The binder covers a surface made of a loop, a pair of strands and neighbouring helices on a DinB family protein from a Planctomycetota bacterium. The surface is largely nonpolar, with scattered charges and several histidines. All structures and binding effects described here are predicted by computation, and none has been measured.

Target, possibly one domain of the full protein: MSIIQPMLAELDQEAETLKRHVEVLPEDKLGWKPHEKSWTLGQLALHTVQMPGNIAEMLQLDGVPVPDFPPPPQPANRKEVLDTLQSGLGKAHELLGGMSDEKLMQEWKVLKGDQAVMAMPRVAVVRGIMLNHIYHHRGQLSVYLRLLDVPVPTTYGRSADENPLAGI

Starting binder, an 83-residue minibinder: SKEDELADQFLELLEMHDNGASPEEIKEKFREQADSPVMKYFLSDDDLYDFTERFDAALDNGADKRQLAQFFFFIFVQAEDNQ

Computed backbone of the complex, before any changes:
């Protein structure tokens, strides 16, 4: 069994929940933040939905130079966030879907000049930086929505605003 | 960039390891780095306390260069999340 195929299936399933959070983003509150040191709602949402595509692209190389961490960009609107998610899912399937188990187990590196200062197997980058990282920020996104009095979509069960089992 | 400065600090530790520095020498250097402006720019005091304890434990358990590079990756991810 391919290592990557169940991870892409997981991505698709979990991204559906993320999509529901994006769909309820209040357009007029994308610039709002819960604290001066926090990202805005828009920055958080865009950063989260960029992970699948960005990580898939980075993993095509054996390594990358040390990246910068600018604050996430502010999206123009909710549509930009949604389009970024859809595009990123497409890229993840295209760029990772044919990746061999051997390639996934090879180390991916962050380079300073010609020297590797950080390294992880690609599969660990997919697990930790793509999947788990999305779940972390999706959880933050739920809290932002609650603070803005937006009905919060379900993730794995019911929320105060939704009960996916109510129709049973 | 500050990300480059952080990577330079990690490289210094890897070079010390390659050159046969003792675990205690490497731990002390990391503590100096943890007090540095660049580390404090990226990481809270709680982050730095946690990573220092985990770094000490990794070296006490005989971490090799590959394991150190993986450890630095986790620090870098936390630094990104804090932005």
């Amino acid at each position: 069994m391919s290592i990557i195929q169940p991870m892409l299936a997981e991505l698709d399933q979990e991204a559906e929940t993320l999509k529901r959070h994006v769909e309820v983003l209040p357009e007029d509150k994308l610039g709002w933040k819960p604290h001066e040191k926090s990202w805005t709602l828009g920055q958080l949402a865009l950063h989260t939905v960029q992970m699948p595509g960005n990580i898939a692209e980075m993993l095509q190389l054996d390594g990358v130079p040390v990246p910068d961490f600018p604050p996430p960009p502010q999206p123009a609107n909710r549509k930009e966030v949604l389009d970024t998610l859809q595009s990123g899912l497409g890229k993840a399937h295209e760029l990772l879907g044919g990746m061999s188990d051997e390639k996934l187990m090879q180390e991916w590196k962050v380079l300073k000049g010609d020297q590797a200062v950080m390294a992880m197997p690609r599969v660990a980058v997919v697990r930790g930086i793509m999947l788990n990282h999305i779940y972390h920020h999706r959880g933050q996104l739920s809290v932002y929505l609650r603070l803005l009095d937006v009905p919060v979509p379900t993730t794995y069960g019911r929320s105060a605003d939704e009960n996916p089992l109510a129709g049973i | 960039s500050k990300e480059d400065e952080l990577a330079d600090q990690f490289l210094e530790l890897l070079e010390m390891h390659d050159n046969g520095a003792s675990p205690e020498e490497i731990k002390e250097k990391f503590r100096e780095q943890a007090d540095s402006p660049v580390m404090k720019y990226f990481l809270s005091d709680d982050d730095l306390y946690d990573f220092t304890e985990r770094f000490d434990a990794a070296l006490d358990n005989g971490a090799d260069k590959r394991q150190l590079a993986q450890f630095f990756f986790f620090i870098f991810v936390q630094a990104e999340d804090n932005q």

Binder helices 1 and 5 supply most of the starting contacts. Every edit is to the binder.

## Step 1: E3N

Think of E3N as a predicted downgrade to binding. Binder Glu3, in helix 1, lies along the target loop at Pro67, Asp68 and Phe69 and hydrogen-bonds to the Phe69 backbone. Asparagine removes a like charge near Asp68 but keeps only a hydrogen bond to the Pro67 backbone. The lost packing seems to outweigh any electrostatic relief, and the starting design remains the running best.

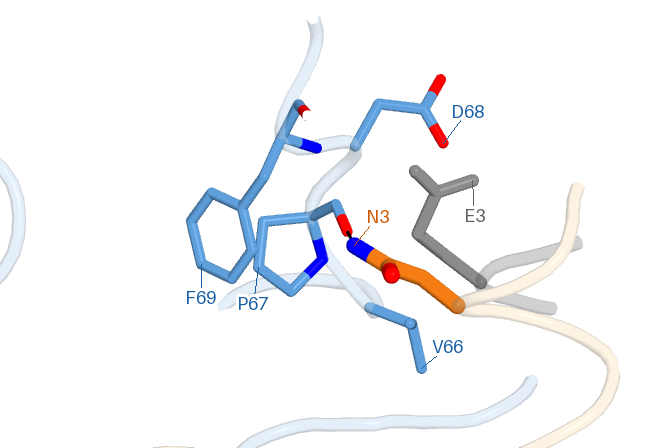
E3N beside target Val66, Pro67, Asp68 and Phe69, with the old side chain gray, the new one orange and target residues blue. Here and below, any dashes link polar atoms that lie close in one sampled model; the text follows the consensus of the predictions, so the two can differ.

## Step 2: F73M

F73M leaves the binder's modelled hold on the target tighter. Binder Phe73, in helix 5, rests against target Trp108, Met118, Met120 and Ile129. Methionine keeps these and adds Val110 and Ala119, perhaps because a flexible chain fits this nonpolar patch better than a rigid ring. Binder Gln70 also gains a backbone-to-backbone hydrogen bond with target Ala119. F73M is carried forward.

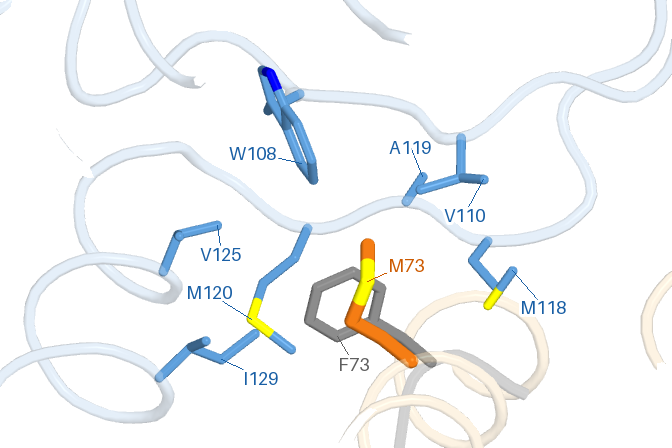
F73M among target Trp108, Val110, Met118, Ala119, Met120 and Ile129.

## Step 3: Q70R and F74M

After Q70R and F74M, the predicted affinity is much lower. In helix 5, binder Gln70 and Phe74 both lean on target Met120. Arg70 only grazes that region and loses the backbone bond to Ala119, while Met74 finds no stable partner. This pair alone cannot apportion the loss, and neither edit is kept.

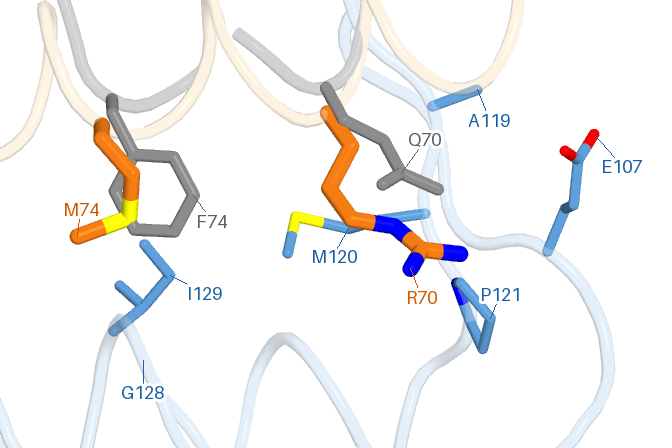
Q70R and F74M near target Glu107, Ala119, Met120, Pro121 and Ile129.

## Step 4: Q70R

The Q70R variant looks, in the prediction, like a far worse binder than the running best. Arginine again gives up the bond to target Ala119 and the packing against Met120, and binder Phe10 and Ala69 lose target Met118. A longer, charged side chain probably disturbs how helix 5 sits against the strand. Q70R suffices for a large loss and is dropped.

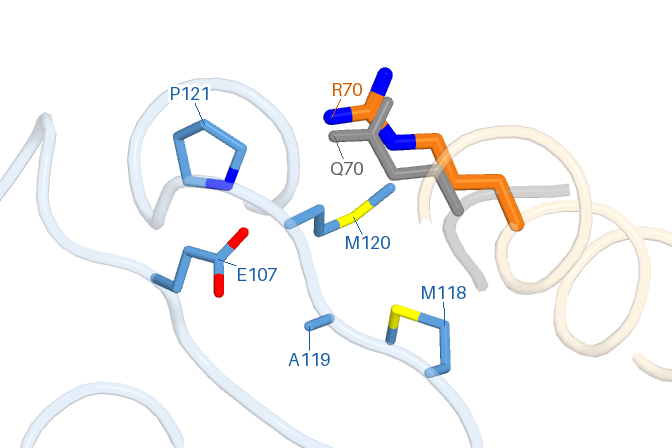
Q70R beside target Glu107, Met118, Ala119, Met120 and Pro121.

## Step 5: A69R and D81E

Think of A69R with D81E as neutral for predicted binding. In helix 5, binder Arg69 keeps alanine's contacts with target Met118 and Ala119 and extends to Ala116 and Val117. Binder Asp81 hydrogen-bonds to target His47, His133 and His137, whereas the longer glutamate loses these bonds. A gain and a loss may cancel. The running best is unchanged.

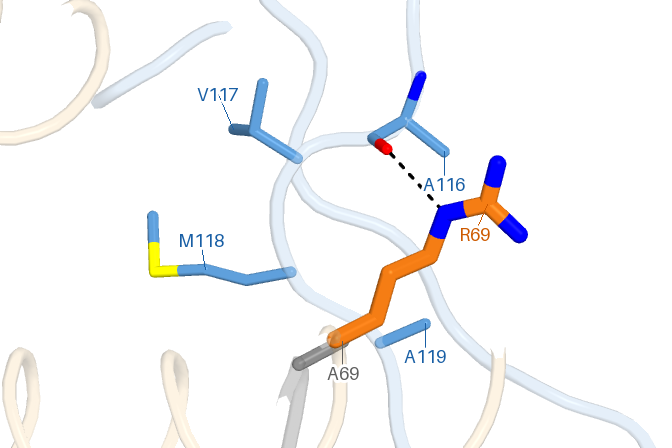
A69R along target Ala116, Val117, Met118 and Ala119.

## Step 6: R66K

R66K leaves the computed hold on the target looser. Binder Arg66, in helix 5, forms a salt bridge with target Glu107. Lysine keeps the charge but hardly reaches its partner, suggesting that arginine's length and broad guanidinium group matter. Arg66 stays.

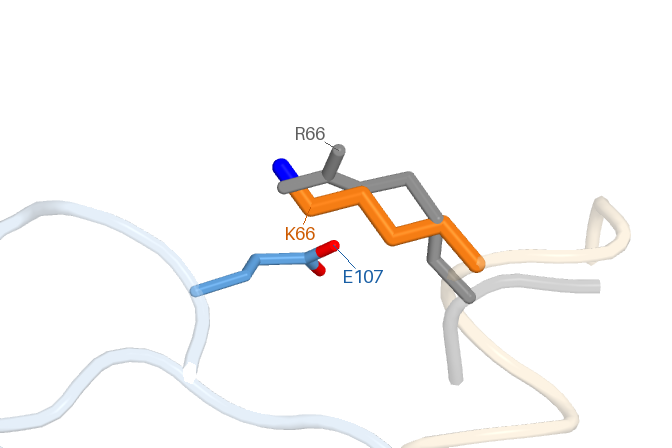
R66K near target Glu107.

## Step 7: E3S

After E3S, the modelled affinity is much lower. Like asparagine, serine bonds only to the backbone of target Pro67 and abandons glutamate's packing along the loop. Binder Gln70 also loses target Ala119 and Met120, so a wider shift may explain the larger penalty. Glu3 stays.

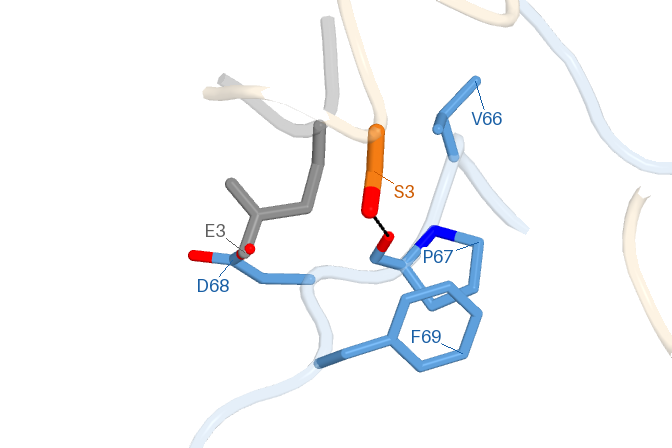
E3S beside target Val66, Pro67, Asp68 and Phe69.

## Step 8: L14A and M73D

The variant with L14A and M73D is predicted to be a far worse binder than the running best. No reliable bound arrangement emerges, so its contacts cannot be read. Alanine shortens binder Leu14, which touches target Val117 from helix 1, and aspartate puts a charge where Met73 meets the nonpolar patch. Burying that charge is plausibly costly, but the effects are not separated. Both edits are discarded.

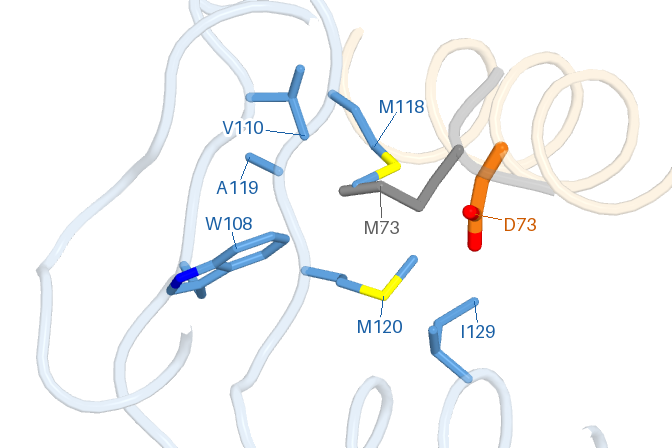
M73D with target Trp108, Val110, Met118, Ala119, Met120 and Ile129.

## Step 9: R66H and F76M

Think of R66H with F76M as a large predicted downgrade. Binder His66, like lysine earlier, fails to bridge to target Glu107. In helix 5, the ring of binder Phe76 spans target Val66, Pro67, Phe69 and Met118, while methionine retains only Phe69. Either loss could contribute, and neither edit is kept.

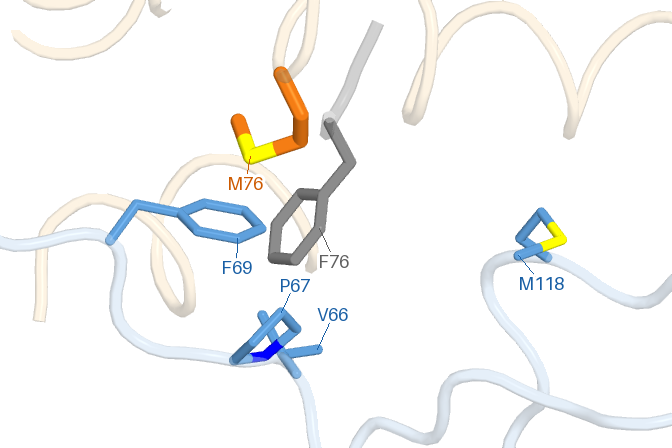
F76M against target Val66, Pro67, Phe69 and Met118.

## Step 10: A69R and E80A

A69R with E80A leaves the predicted hold tighter than that of the running best. Binder Arg69 again stretches along target Ala116 to Ala119, now adding a hydrogen bond to the Ala116 backbone. In helix 5, binder Ala80 keeps glutamate's contact with target Phe69 without placing a charge beside the ring. Unlike in step 5, Asp81 is retained. Neither edit is tested alone, so the credit belongs to the pair, which joins F73M in the running best.

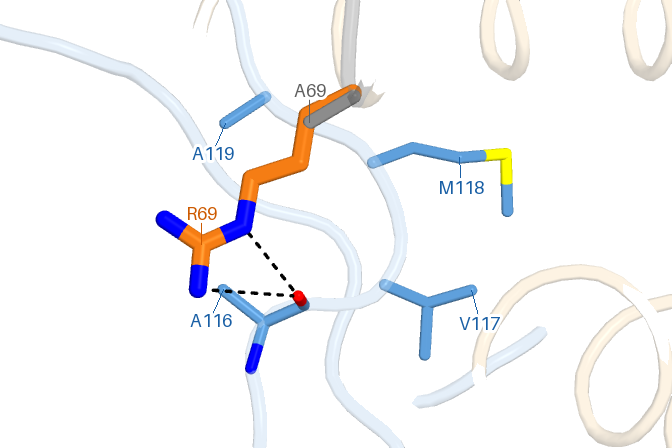
A69R along target Ala116, Val117, Met118 and Ala119.

## Step 11: D4L and V77Q

After D4L and V77Q, the computed affinity is lower. In helix 1, Leu4 trades aspartate's backbone hydrogen bond to target Lys112 for packing against Val66 and Lys112. In helix 5, Gln77 still meets target Ile129, but a polar amide may suit it less than valine does. The bridge from binder Arg66 and the bond from binder Asp81 to target His47 also disappear. Both edits are dropped.

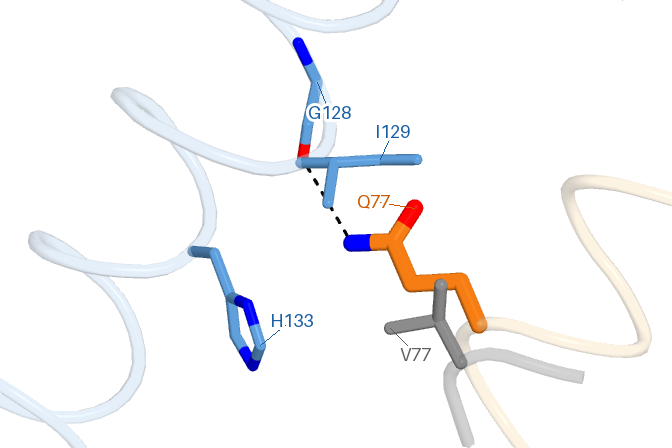
V77Q near target Gly128, Ile129 and His133.

## Step 12: E3R and F10V

The variant with E3R and F10V looks like a far worse binder in the model. Binder Arg3 gains a salt bridge with target Asp68 but loses Pro67 and the bond to the Phe69 backbone. In helix 1, shrinking binder Phe10 to valine preserves contact with target Val117 but not Met118. The new charge pair evidently does not offset the combined losses, and the running best stands.

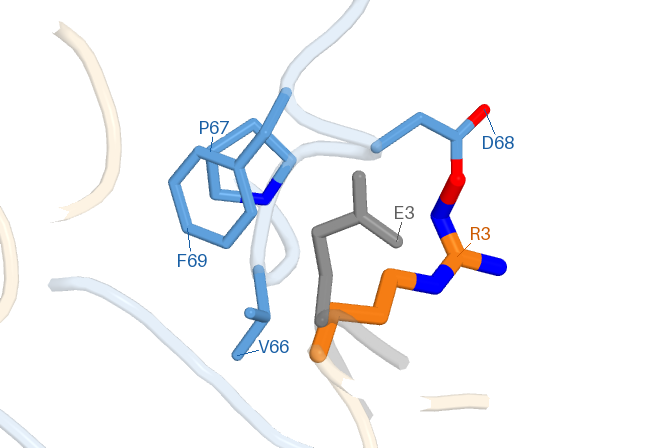
E3R beside target Val66, Pro67, Asp68 and Phe69.

## Step 13: Q70Y

Think of Q70Y as a downgrade to expected binding. Binder Tyr70 hydrogen-bonds to target Glu107 and touches Ala119, Met120 and Pro121. However, the backbone bond to Ala119 goes, as it does with arginine, along with the salt bridge from binder Arg66. Bulk here appears to displace more useful interactions, so Gln70 stays.

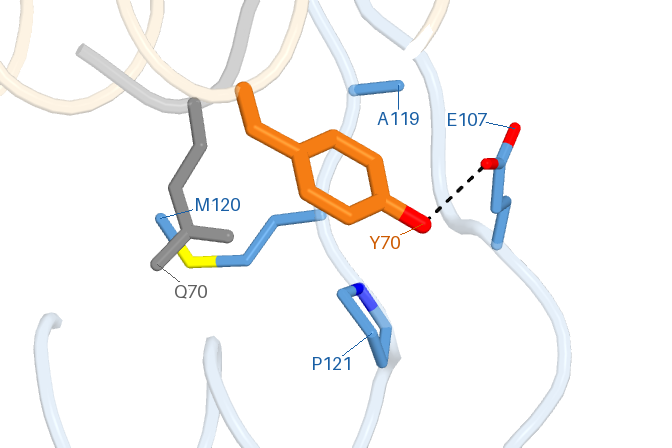
Q70Y among target Glu107, Ala119, Met120 and Pro121.

## Step 14: F74M

F74M leaves the modelled hold about as it was. Binder Met74 rests on target Met120 as phenylalanine does, suggesting that either nonpolar side chain serves. This supports Q70R as the main liability in step 3, although the background differs. The Arg66 salt bridge is also lost without evident cost, so it may not be indispensable. Phe74 is retained.

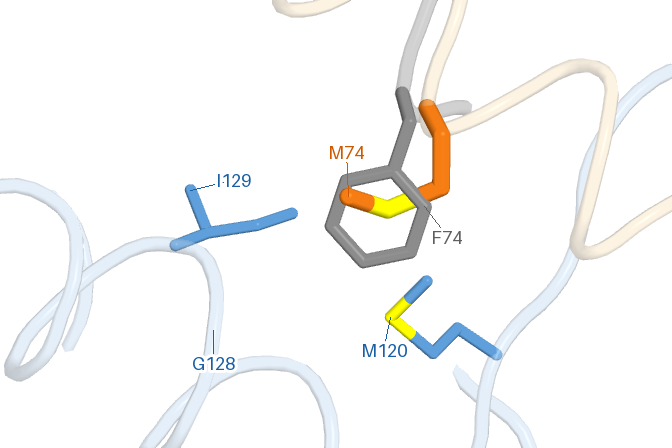
F74M near target Met120, Gly128 and Ile129.

## Step 15: D8W and A79V

After D8W and A79V, the predicted affinity is lower. In helix 1, Trp8 still touches target Lys112 but cannot form aspartate's salt bridge, although binder Asp4 picks one up. In helix 5, Val79 meets target Phe69 as alanine does, while binder Phe42 loses that ring. Crowding or the lost Asp8 bridge could be responsible; the contacts do not settle which. Neither edit is kept.

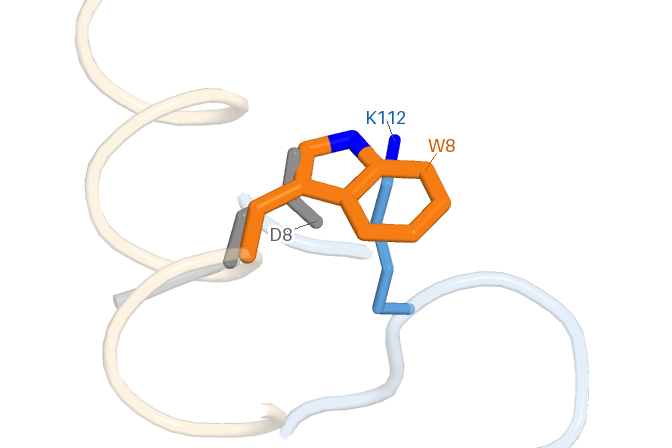
D8W beside target Lys112.

## The final design

The overall best is the step 10 design, carrying A69R, F73M and E80A. It is predicted to bind far better than the start, with a confidently modelled interface.

Final binder: SKEDELADQFLELLEMHDNGASPEEIKEKFREQADSPVMKYFLSDDDLYDFTERFDAALDNGADKRQLRQFFMFIFVQAADNQ

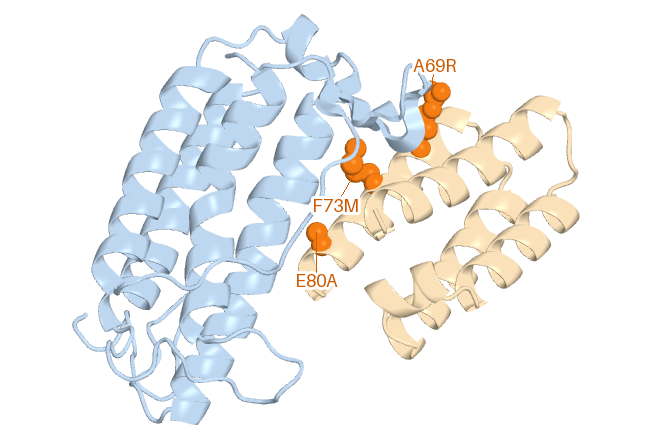
The final complex, with the target pale blue, the binder pale orange and side chains that differ from the start as orange spheres.

## What the target wants

The predictions favor nonpolar coverage of the target's strands and loop. Methionine at binder position 73, spanning target Trp108, Val110 and Met118 to Met120, is the one improvement isolated by a single edit. Binder Phe10, Leu14, Phe76 and Val77 supply surrounding packing, though the evidence for keeping them comes from paired edits. Position 74 accepts phenylalanine or methionine.

Among polar residues, the predictions favor binder Glu3 along the target loop, Arg66 facing Glu107, and Gln70 with its backbone bonded to Ala119. Arg69 is favored together with Ala80, while Asp8 and Asp81 plausibly suit target Lys112 and the histidines, respectively.

The predictions argue against shorter side chains at binder position 3, lysine at 66, bulky replacements at 70 and, less directly, a charge at 73. An added salt bridge or hydrogen bond is not expected to help if it costs the existing fit.